Nanobody replacements against TusB

The target is TusB, a subunit of a sulfurtransferase complex from Aeromonadaceae.

Target sequence: MLHIVQDSPFSHLTLDQALSYLGEQDQLLLMGDAVIAASTANGNDALTRLAGQQLLYVSLPDLEARGLKAQCGQAVDDAGLIALVAKQGSPLTW

Starting nanobody: QVQLQESGGGLVQAGGSLRLSCAASGSIESNNFVGWYRQAPGKQREFVAISRSGATGYAGSVKGRFTISRDNAKNTVYLQMNSLEPEDTAVYYCNVFIGGRFYWGQGTQVTVSA

Predicted starting complex, target first:
Amino acid sequence: MLHIVQDSPFSHLTLDQALSYLGEQDQLLLMGDAVIAASTANGNDALTRLAGQQLLYVSLPDLEARGLKAQCGQAVDDAGLIALVAKQGSPLTW
Amino acid sequence: QVQLQESGGGLVQAGGSLRLSCAASGSIESNNFVGWYRQAPGKQREFVAISRSGATGYAGSVKGRFTISRDNAKNTVYLQMNSLEPEDTAVYYCNVFIGGRFYWGQGTQVTVSA
């Protein structure tokens, strides 16, 4: 199952809620302001574990719009975003 | 809250064409995901086509025959279906991703006779 988080980790707890709800093989996509969570050196331990399992994706257009680089996870362009969302059909959004 | 209404389904002979429309009650922007899915009786809903920011993706079984498009000024998503086969028979659903949520239409029936 794909989970999508778009809210800033500084103003919302939606990322923490999504992380607590993930099943064993669930994937997480960070879009919008949520890409900030993958760009910090003090990254979330759960995000680091997901990235090590190749289950974390980060929107490259949203990183570039904010002048950020992902410190963990796989940055994906528009084609990659299309592929992730197409595969899931009905991802969970937080 | 966005409501979606599909139209354009019907009965068509194999080899024929149909164009599905999906009218949205809210604005659709180029960076919103829009897509088409289908469900045949007794089967799971399956991916057909998706689009965002000019990028498109298709299920292998429809690539080259189906084309997703949109008219954002009319808040409408389209699926052009050419060279239809009996295996394309299903209820077709559009969806859009707006405001952090996926919205689904109620579906339109497409039936392709041999």

The site combines a largely hydrophobic helical face, including target Leu81, Ile82, Val85 and Ala86, with Asp78 at its edge and loops bearing Gln6, Pro91 and Thr93 alongside. Residues are numbered sequentially along each chain, not by an antibody scheme. All structures and binding outcomes here are computed predictions, and none has been measured.

Each candidate is made from and compared with the baseline, the best design up to that point. Replaced residues always belong to the nanobody.

1. Is Ile50Arg + Phe97His predicted to bind more strongly than the baseline? Ile50 in CDR2 rests on target Ile82, Val85 and Ala86, and Phe97 in CDR3 on target Gln6 and Thr93. Result: No, more weakly, and no reliable binding pose emerges. A charge on the hydrophobic helix is a plausible cost, but the two replacements cannot be separated.

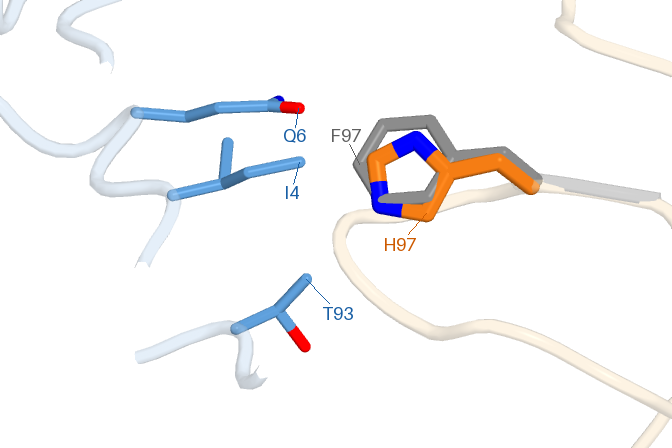
Phe97His, overlaid on the earlier pose near target Ile4, Gln6 and Thr93, with the old side chain gray, the new one orange and target residues blue. Only one of the repeated predictions is pictured each time, with dashes for its possible hydrogen bonds; some don't hold up in repeat predictions, and the text doesn't count them.

2. Is it true that Asn95Gln would leave predicted binding unaffected? Asn95 in CDR3 has no consistent contact with the target. Result: Yes, essentially unaffected, so it is not kept. The longer glutamine hydrogen-bonds to the backbone of target Gly89, perhaps gaining little over bonding to water.

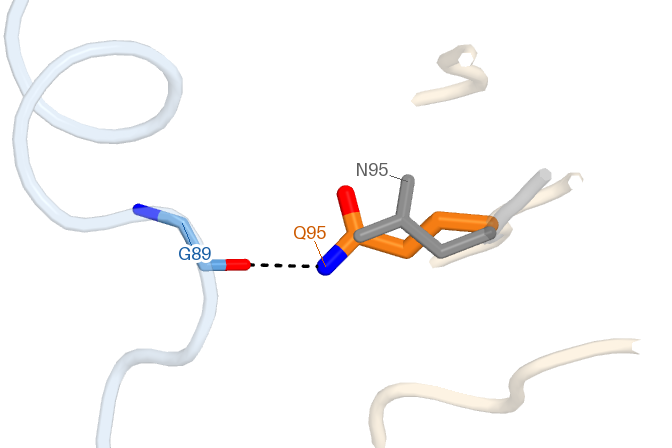
Asn95Gln beside target Gly89.

3. What verdict would you give Arg52Val + Phe102Gly? Arg52 in CDR2 forms a salt bridge with target Asp78 and leans on Ile82. Phe102 in CDR3 lies against target Ile4, Val85, Pro91 and Thr93. Result: Unfavourable; predicted binding goes down, with no dependable pose. The pair removes both a charge and a broad aromatic surface, and either loss could be responsible.

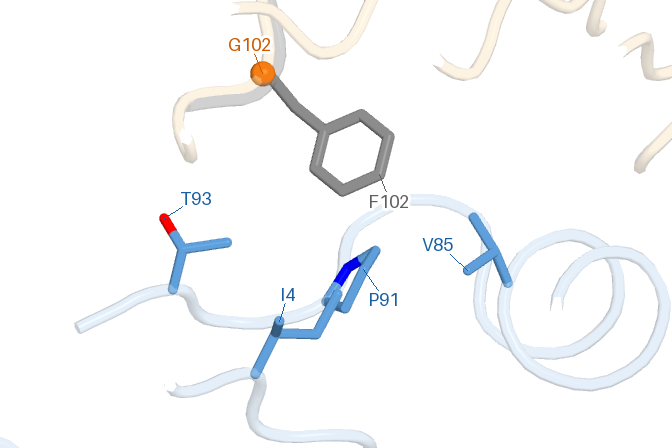
Phe102Gly, overlaid on the earlier pose near target Ile4, Val85, Pro91 and Thr93.

4. Is Phe33Tyr + Gly100Ser a stronger binder in the prediction? Phe33 in CDR1 nestles among target Met31, Leu81, Ile82 and Val85, while Gly100 in CDR3 makes a backbone hydrogen bond to target Thr93. Result: No, weaker, and the complex is left uncertain. Tyrosine's hydroxyl may suit those nonpolar neighbours poorly, though serine could also contribute.

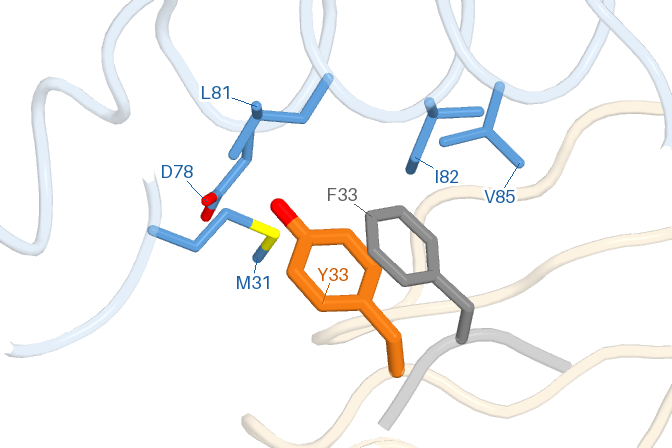
Phe33Tyr with target Met31, Leu81, Ile82 and Val85.

5. Would Ile50His + Arg52Ser leave predicted binding unaffected? Ile50 covers target Ile82, Val85 and Ala86, and Arg52 pairs with target Asp78 and touches Ile82. Result: No, binding is expected to drop, and the nanobody cannot be placed with confidence. Giving up hydrophobic packing and a salt bridge together probably loosens CDR2's hold.

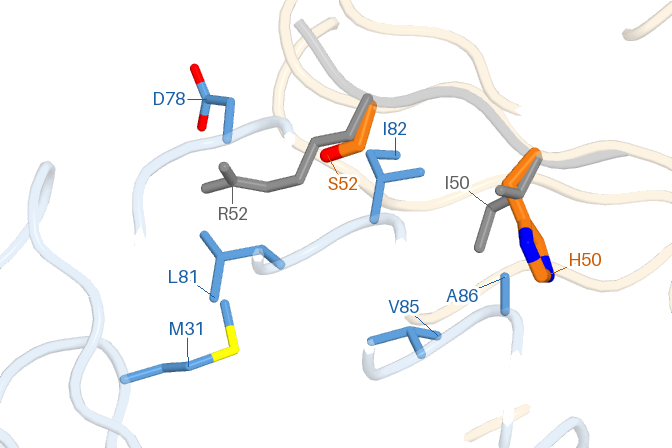
Ile50His + Arg52Ser, overlaid on the earlier pose near target Asp78, Ile82, Val85 and Ala86.

6. What verdict would you give Gly57Asp + Gly100Asp? Gly57 in CDR2 only grazes target Ile82, and Gly100 bonds through its backbone to target Thr93. Result: Favourable; predicted binding rises greatly, and both replacements enter the baseline. Asp57 now packs against Ile82, and Asp100 keeps the Thr93 bond. Nanobody Gly99 gains a backbone hydrogen bond to target Gln6, while Arg52 loses touch with Ile82. Replacing flexible glycines may steady the loops, but neither change can be credited alone.

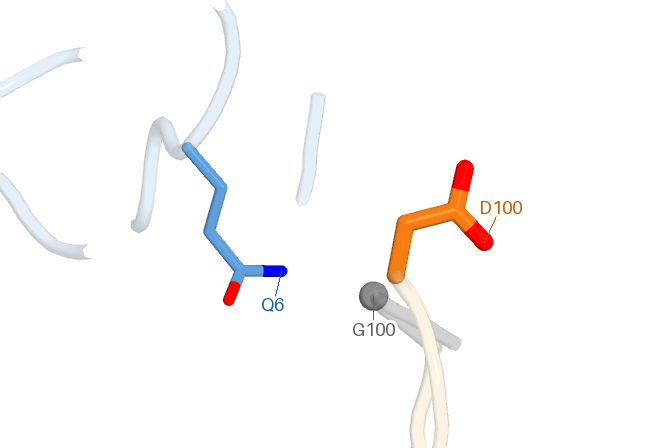
Gly100Asp beside target Gln6.

7. Is Arg52Trp predicted to bind more strongly than the baseline? Arg52 now sits against target Leu81, still paired with Asp78. Result: No, far more weakly, with no trustworthy pose. Tryptophan is bulky and uncharged, so the loss of the salt bridge is a likely cause.

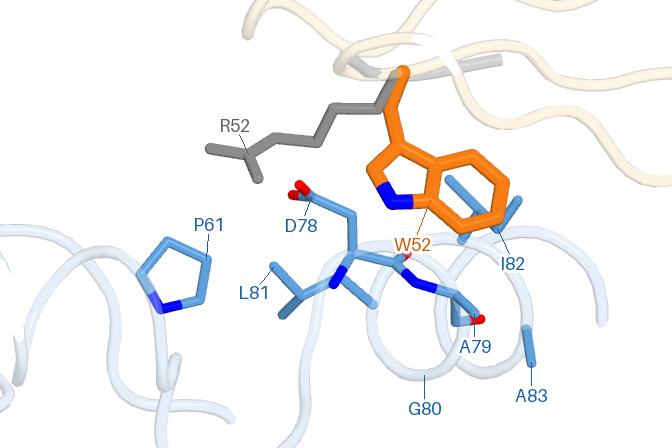
Arg52Trp, overlaid on the earlier pose near target Asp78, Leu81 and Ile82.

8. Is it true that Phe33Tyr alone would leave predicted binding unaffected? Phe33 still contacts target Met31, Leu81, Ile82 and Val85. Result: No, the computed drop is large, and the pose is unresolved. The only addition is a hydroxyl, which suggests that this hydrophobic patch has little tolerance for polarity or extra length.

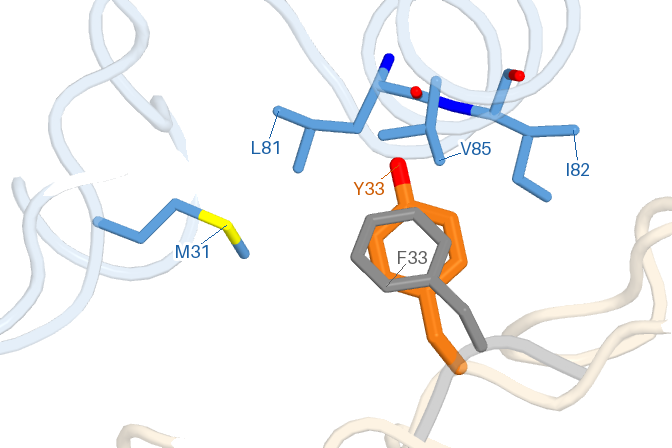
Phe33Tyr among target Met31, Leu81, Ile82 and Val85.

9. What verdict would you give Arg52Val + Ala55Asp? Arg52 contacts target Asp78 and Leu81, and Ala55 in CDR2 also rests on Asp78. Result: Unfavourable; predicted binding falls steeply, and no convincing complex forms in the model. The pair takes away Asp78's positive partner and puts a negative charge beside it, so lost attraction and new repulsion may both count.

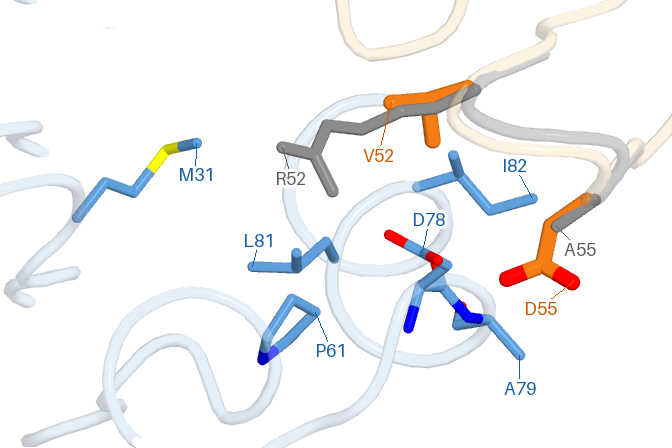
Arg52Val + Ala55Asp, overlaid on the earlier pose near target Asp78, Leu81 and Ile82.

10. Is Asp100Lys a stronger binder in the prediction? Asp100 holds target Thr93 through a backbone hydrogen bond. Result: Yes, stronger, and Lys100 joins the baseline. It preserves that bond, forms a salt bridge with target Asp7 and packs against Trp94, although nanobody Phe102 loses contact with target Ile4. Lysine probably fits because its charged tip complements the acid while its hydrocarbon stem can lie along the tryptophan.

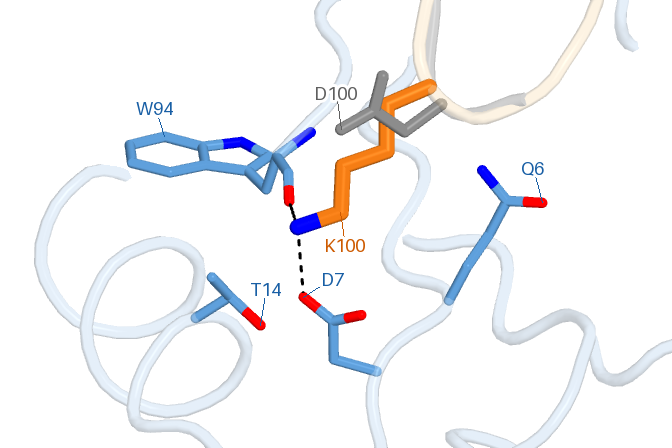
Asp100Lys with target Gln6, Asp7, Thr14 and Trp94.

11. Would Lys100Leu leave predicted binding unaffected? Lys100 engages target Asp7, Thr93 and Trp94. Result: No, binding is expected to drop sharply, with no reliable pose. Leucine cannot pair with Asp7. Since aspartate was accommodated here, the lost positive charge may be only part of the reason, and a branched, nonpolar side chain may itself be a poor fit.

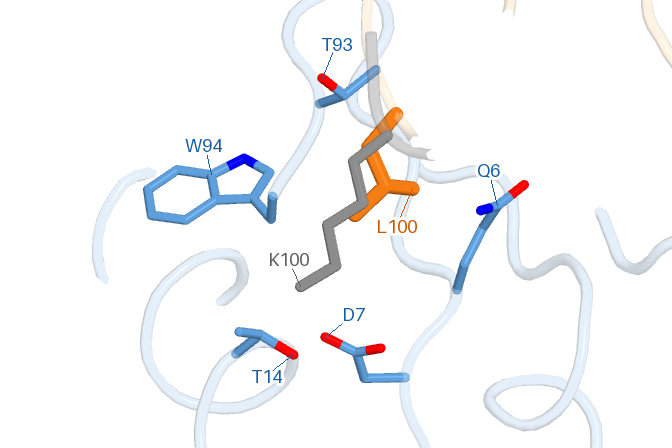
Lys100Leu near target Asp7, Thr93 and Trp94.

12. What verdict would you give Ser51Ala + Phe102Glu? Ser51 in CDR2 just brushes target Ile82, and Phe102 covers target Val85, Pro91 and Thr93. Result: Unfavourable; predicted binding goes far down. Ala51 remains marginal, and Glu102 only skims target Gly89, Ser90 and Pro91. Nanobody Phe97 leaves target Gln6 and picks up Val85 and Pro91. Glutamate is probably a poor substitute for a ring on this largely nonpolar surface, though it is not tested alone.

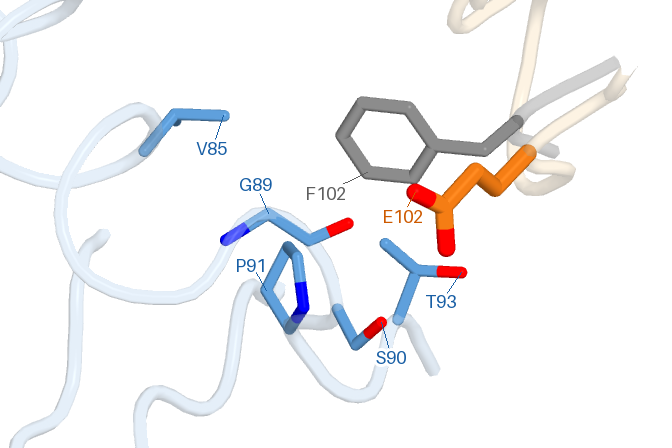
Phe102Glu near target Val85, Gly89, Ser90, Pro91 and Thr93.

13. Is Ala55Phe + Phe97Trp predicted to bind more strongly than the baseline? Ala55 touches target Asp78, and Phe97 touches target Gln6 and Thr93. Result: No, much more weakly. Both keep their partners, with Phe55 adding target Ile82 and Trp97 adding Ile4 and Met31. However, nanobody Phe33 loses target Met31, and Arg52 loses Leu81. One or both larger rings may gain contacts by crowding better-placed neighbours.

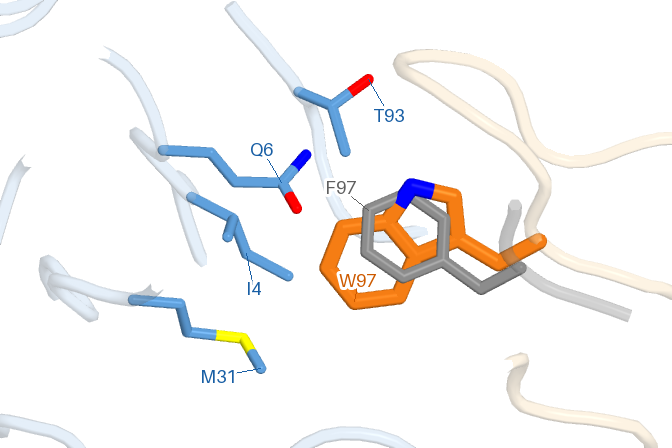
Phe97Trp with target Ile4, Gln6, Met31 and Thr93.

14. Is it true that Arg52Tyr would leave predicted binding unaffected? Arg52 has its salt bridge to target Asp78 and its contact with Leu81. Result: No, the expected drop is large. Tyr52 lies against Asp78, Leu81 and Ile82 but forms no salt bridge. As with tryptophan, aromatic surface seems unable to make up for the missing charge.

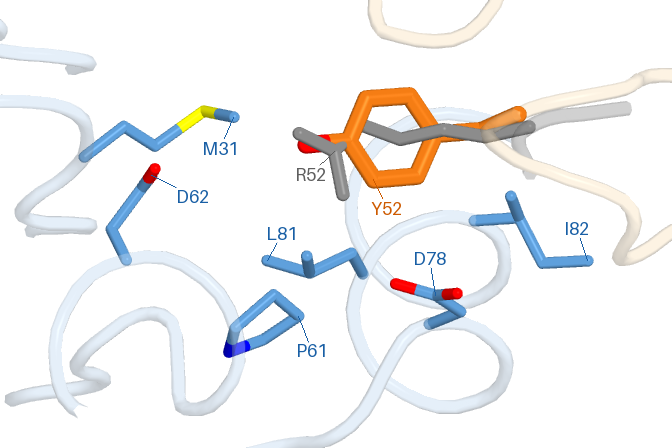
Arg52Tyr beside target Asp78, Leu81 and Ile82.

15. What verdict would you give Ile50His + Ser51Leu? Ile50 rests on target Ile82, Val85 and Ala86, while Ser51 scarcely reaches Ile82. Result: Unfavourable; predicted binding goes down heavily, and the pose is in doubt. Histidine may match the hydrophobic helix poorly in shape and polarity, or the larger Leu51 may disturb CDR2.

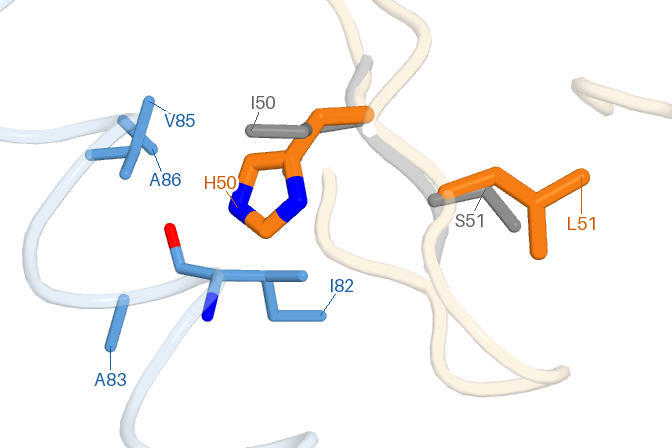
Ile50His + Ser51Leu, overlaid on the earlier pose near target Ile82, Val85 and Ala86.

16. Is Ile50Val + Thr56Ser a stronger binder in the prediction? Ile50 spans target Ile82, Val85 and Ala86, and Thr56 in CDR2 lightly touches Ile82. Result: No, far weaker. Val50 no longer reaches Val85, and Ser56 stays peripheral. Nanobody Arg52, Ala55 and Asp57 also lose their packing against target Leu81, Asp78 and Ile82, respectively. Each replacement removes just a methyl group, yet together they appear to unseat much of CDR2.

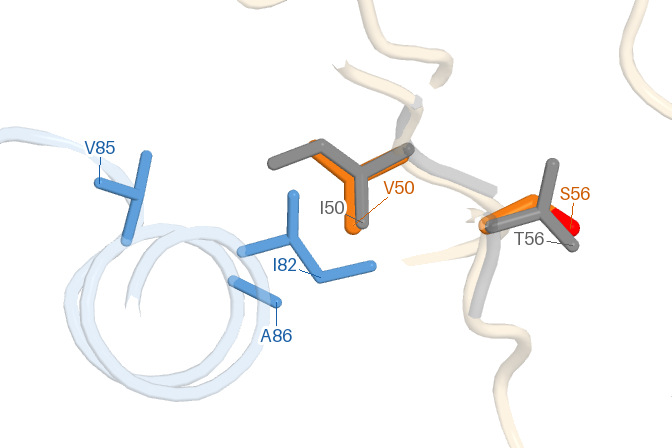
Ile50Val + Thr56Ser near target Ile82, Val85 and Ala86.

17. With Lys100 in place, would Phe33Tyr leave predicted binding unaffected? Phe33 again sits among target Met31, Leu81, Ile82 and Val85. Result: No, computed binding drops steeply. Tyr33 retains these contacts and adds a hydrogen bond to the Leu81 backbone, while nanobody Arg52 loses its contact with Leu81. The contacts alone hardly explain so large a fall, but the new bond may not repay the cost of burying a hydroxyl.

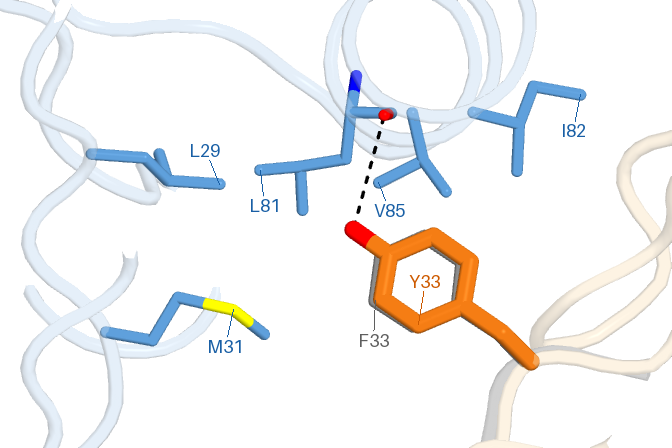
Phe33Tyr with target Leu29, Met31, Leu81, Ile82 and Val85.

18. What verdict would you give Ser51Ala alone? Ser51 makes only glancing contact with target Ile82. Result: Neutral; predicted binding is flat, and the baseline stands. Ala51 is equally peripheral, and nanobody Phe102 regains target Ile4. The serine hydroxyl seems dispensable, which points to Phe102Glu as the cause of the loss in candidate 12.

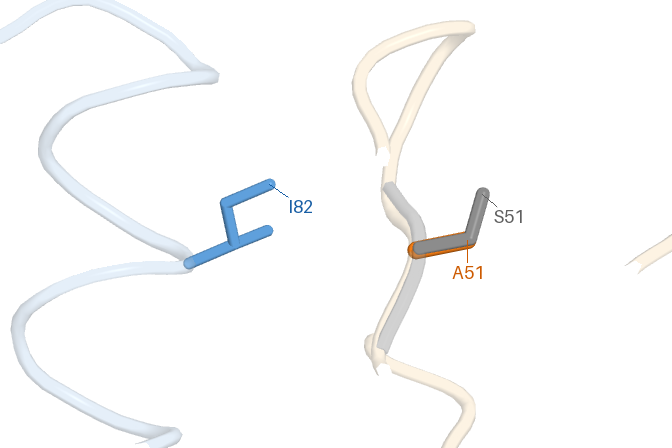
Ser51Ala beside target Ile82.

19. Is Phe97Met predicted to bind more strongly than the baseline? Phe97 lies against target Gln6 and Thr93. Result: No, about equally, so it is not kept. Met97 trades those contacts for target Ile4, which nanobody Phe102 also touches again. A flexible hydrophobic side chain can apparently stand in for the ring.

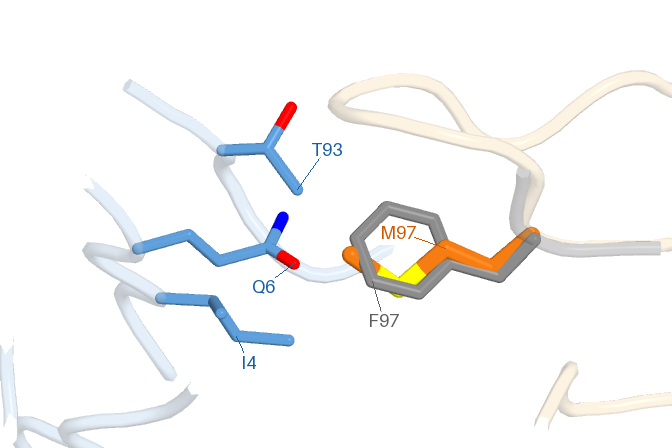
Phe97Met near target Ile4, Gln6 and Thr93.

The best design overall is candidate 10, which differs from the start by Gly57Asp + Gly100Lys. It is predicted to bind far better than the starting nanobody, with moderate confidence in the modelled interface.

Final nanobody: QVQLQESGGGLVQAGGSLRLSCAASGSIESNNFVGWYRQAPGKQREFVAISRSGATDYAGSVKGRFTISRDNAKNTVYLQMNSLEPEDTAVYYCNVFIGKRFYWGQGTQVTVSA

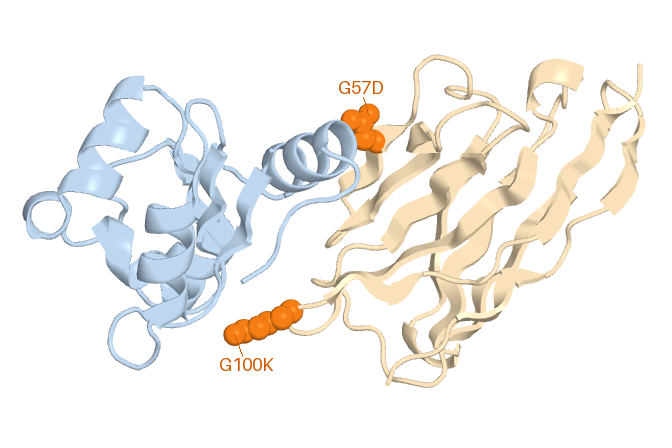
The whole final complex, with the target pale blue, the nanobody pale orange and the side chains that differ from the start as orange spheres.

What does this target want from a binder? The predictions favor a closely fitted hydrophobic centre: nanobody Phe33 on target Met31, Leu81, Ile82 and Val85, Ile50 on the helix with framework Phe47 at Ala86, and Phe102 over Val85, Pro91 and Thr93. The case for Ile50 is less direct, since it is never replaced alone. Position 97 accepts phenylalanine or methionine, and position 51 serine or alanine.

Around that centre, they favor two positive side chains, Arg52 for target Asp78 and Lys100 for target Asp7 and Trp94. CDR3 also keeps backbone hydrogen bonds to target Gln6 and Thr93. Asp57 is worth retaining against target Ile82, though its own contribution is not isolated.

The predictions argue against a hydroxyl at position 33, aromatic substitutes for Arg52, leucine at 100, glutamate at 102, and enlarging 55 and 97 together. Extra contacts are a poor bargain in these models when they come at the expense of the existing packing or salt bridges.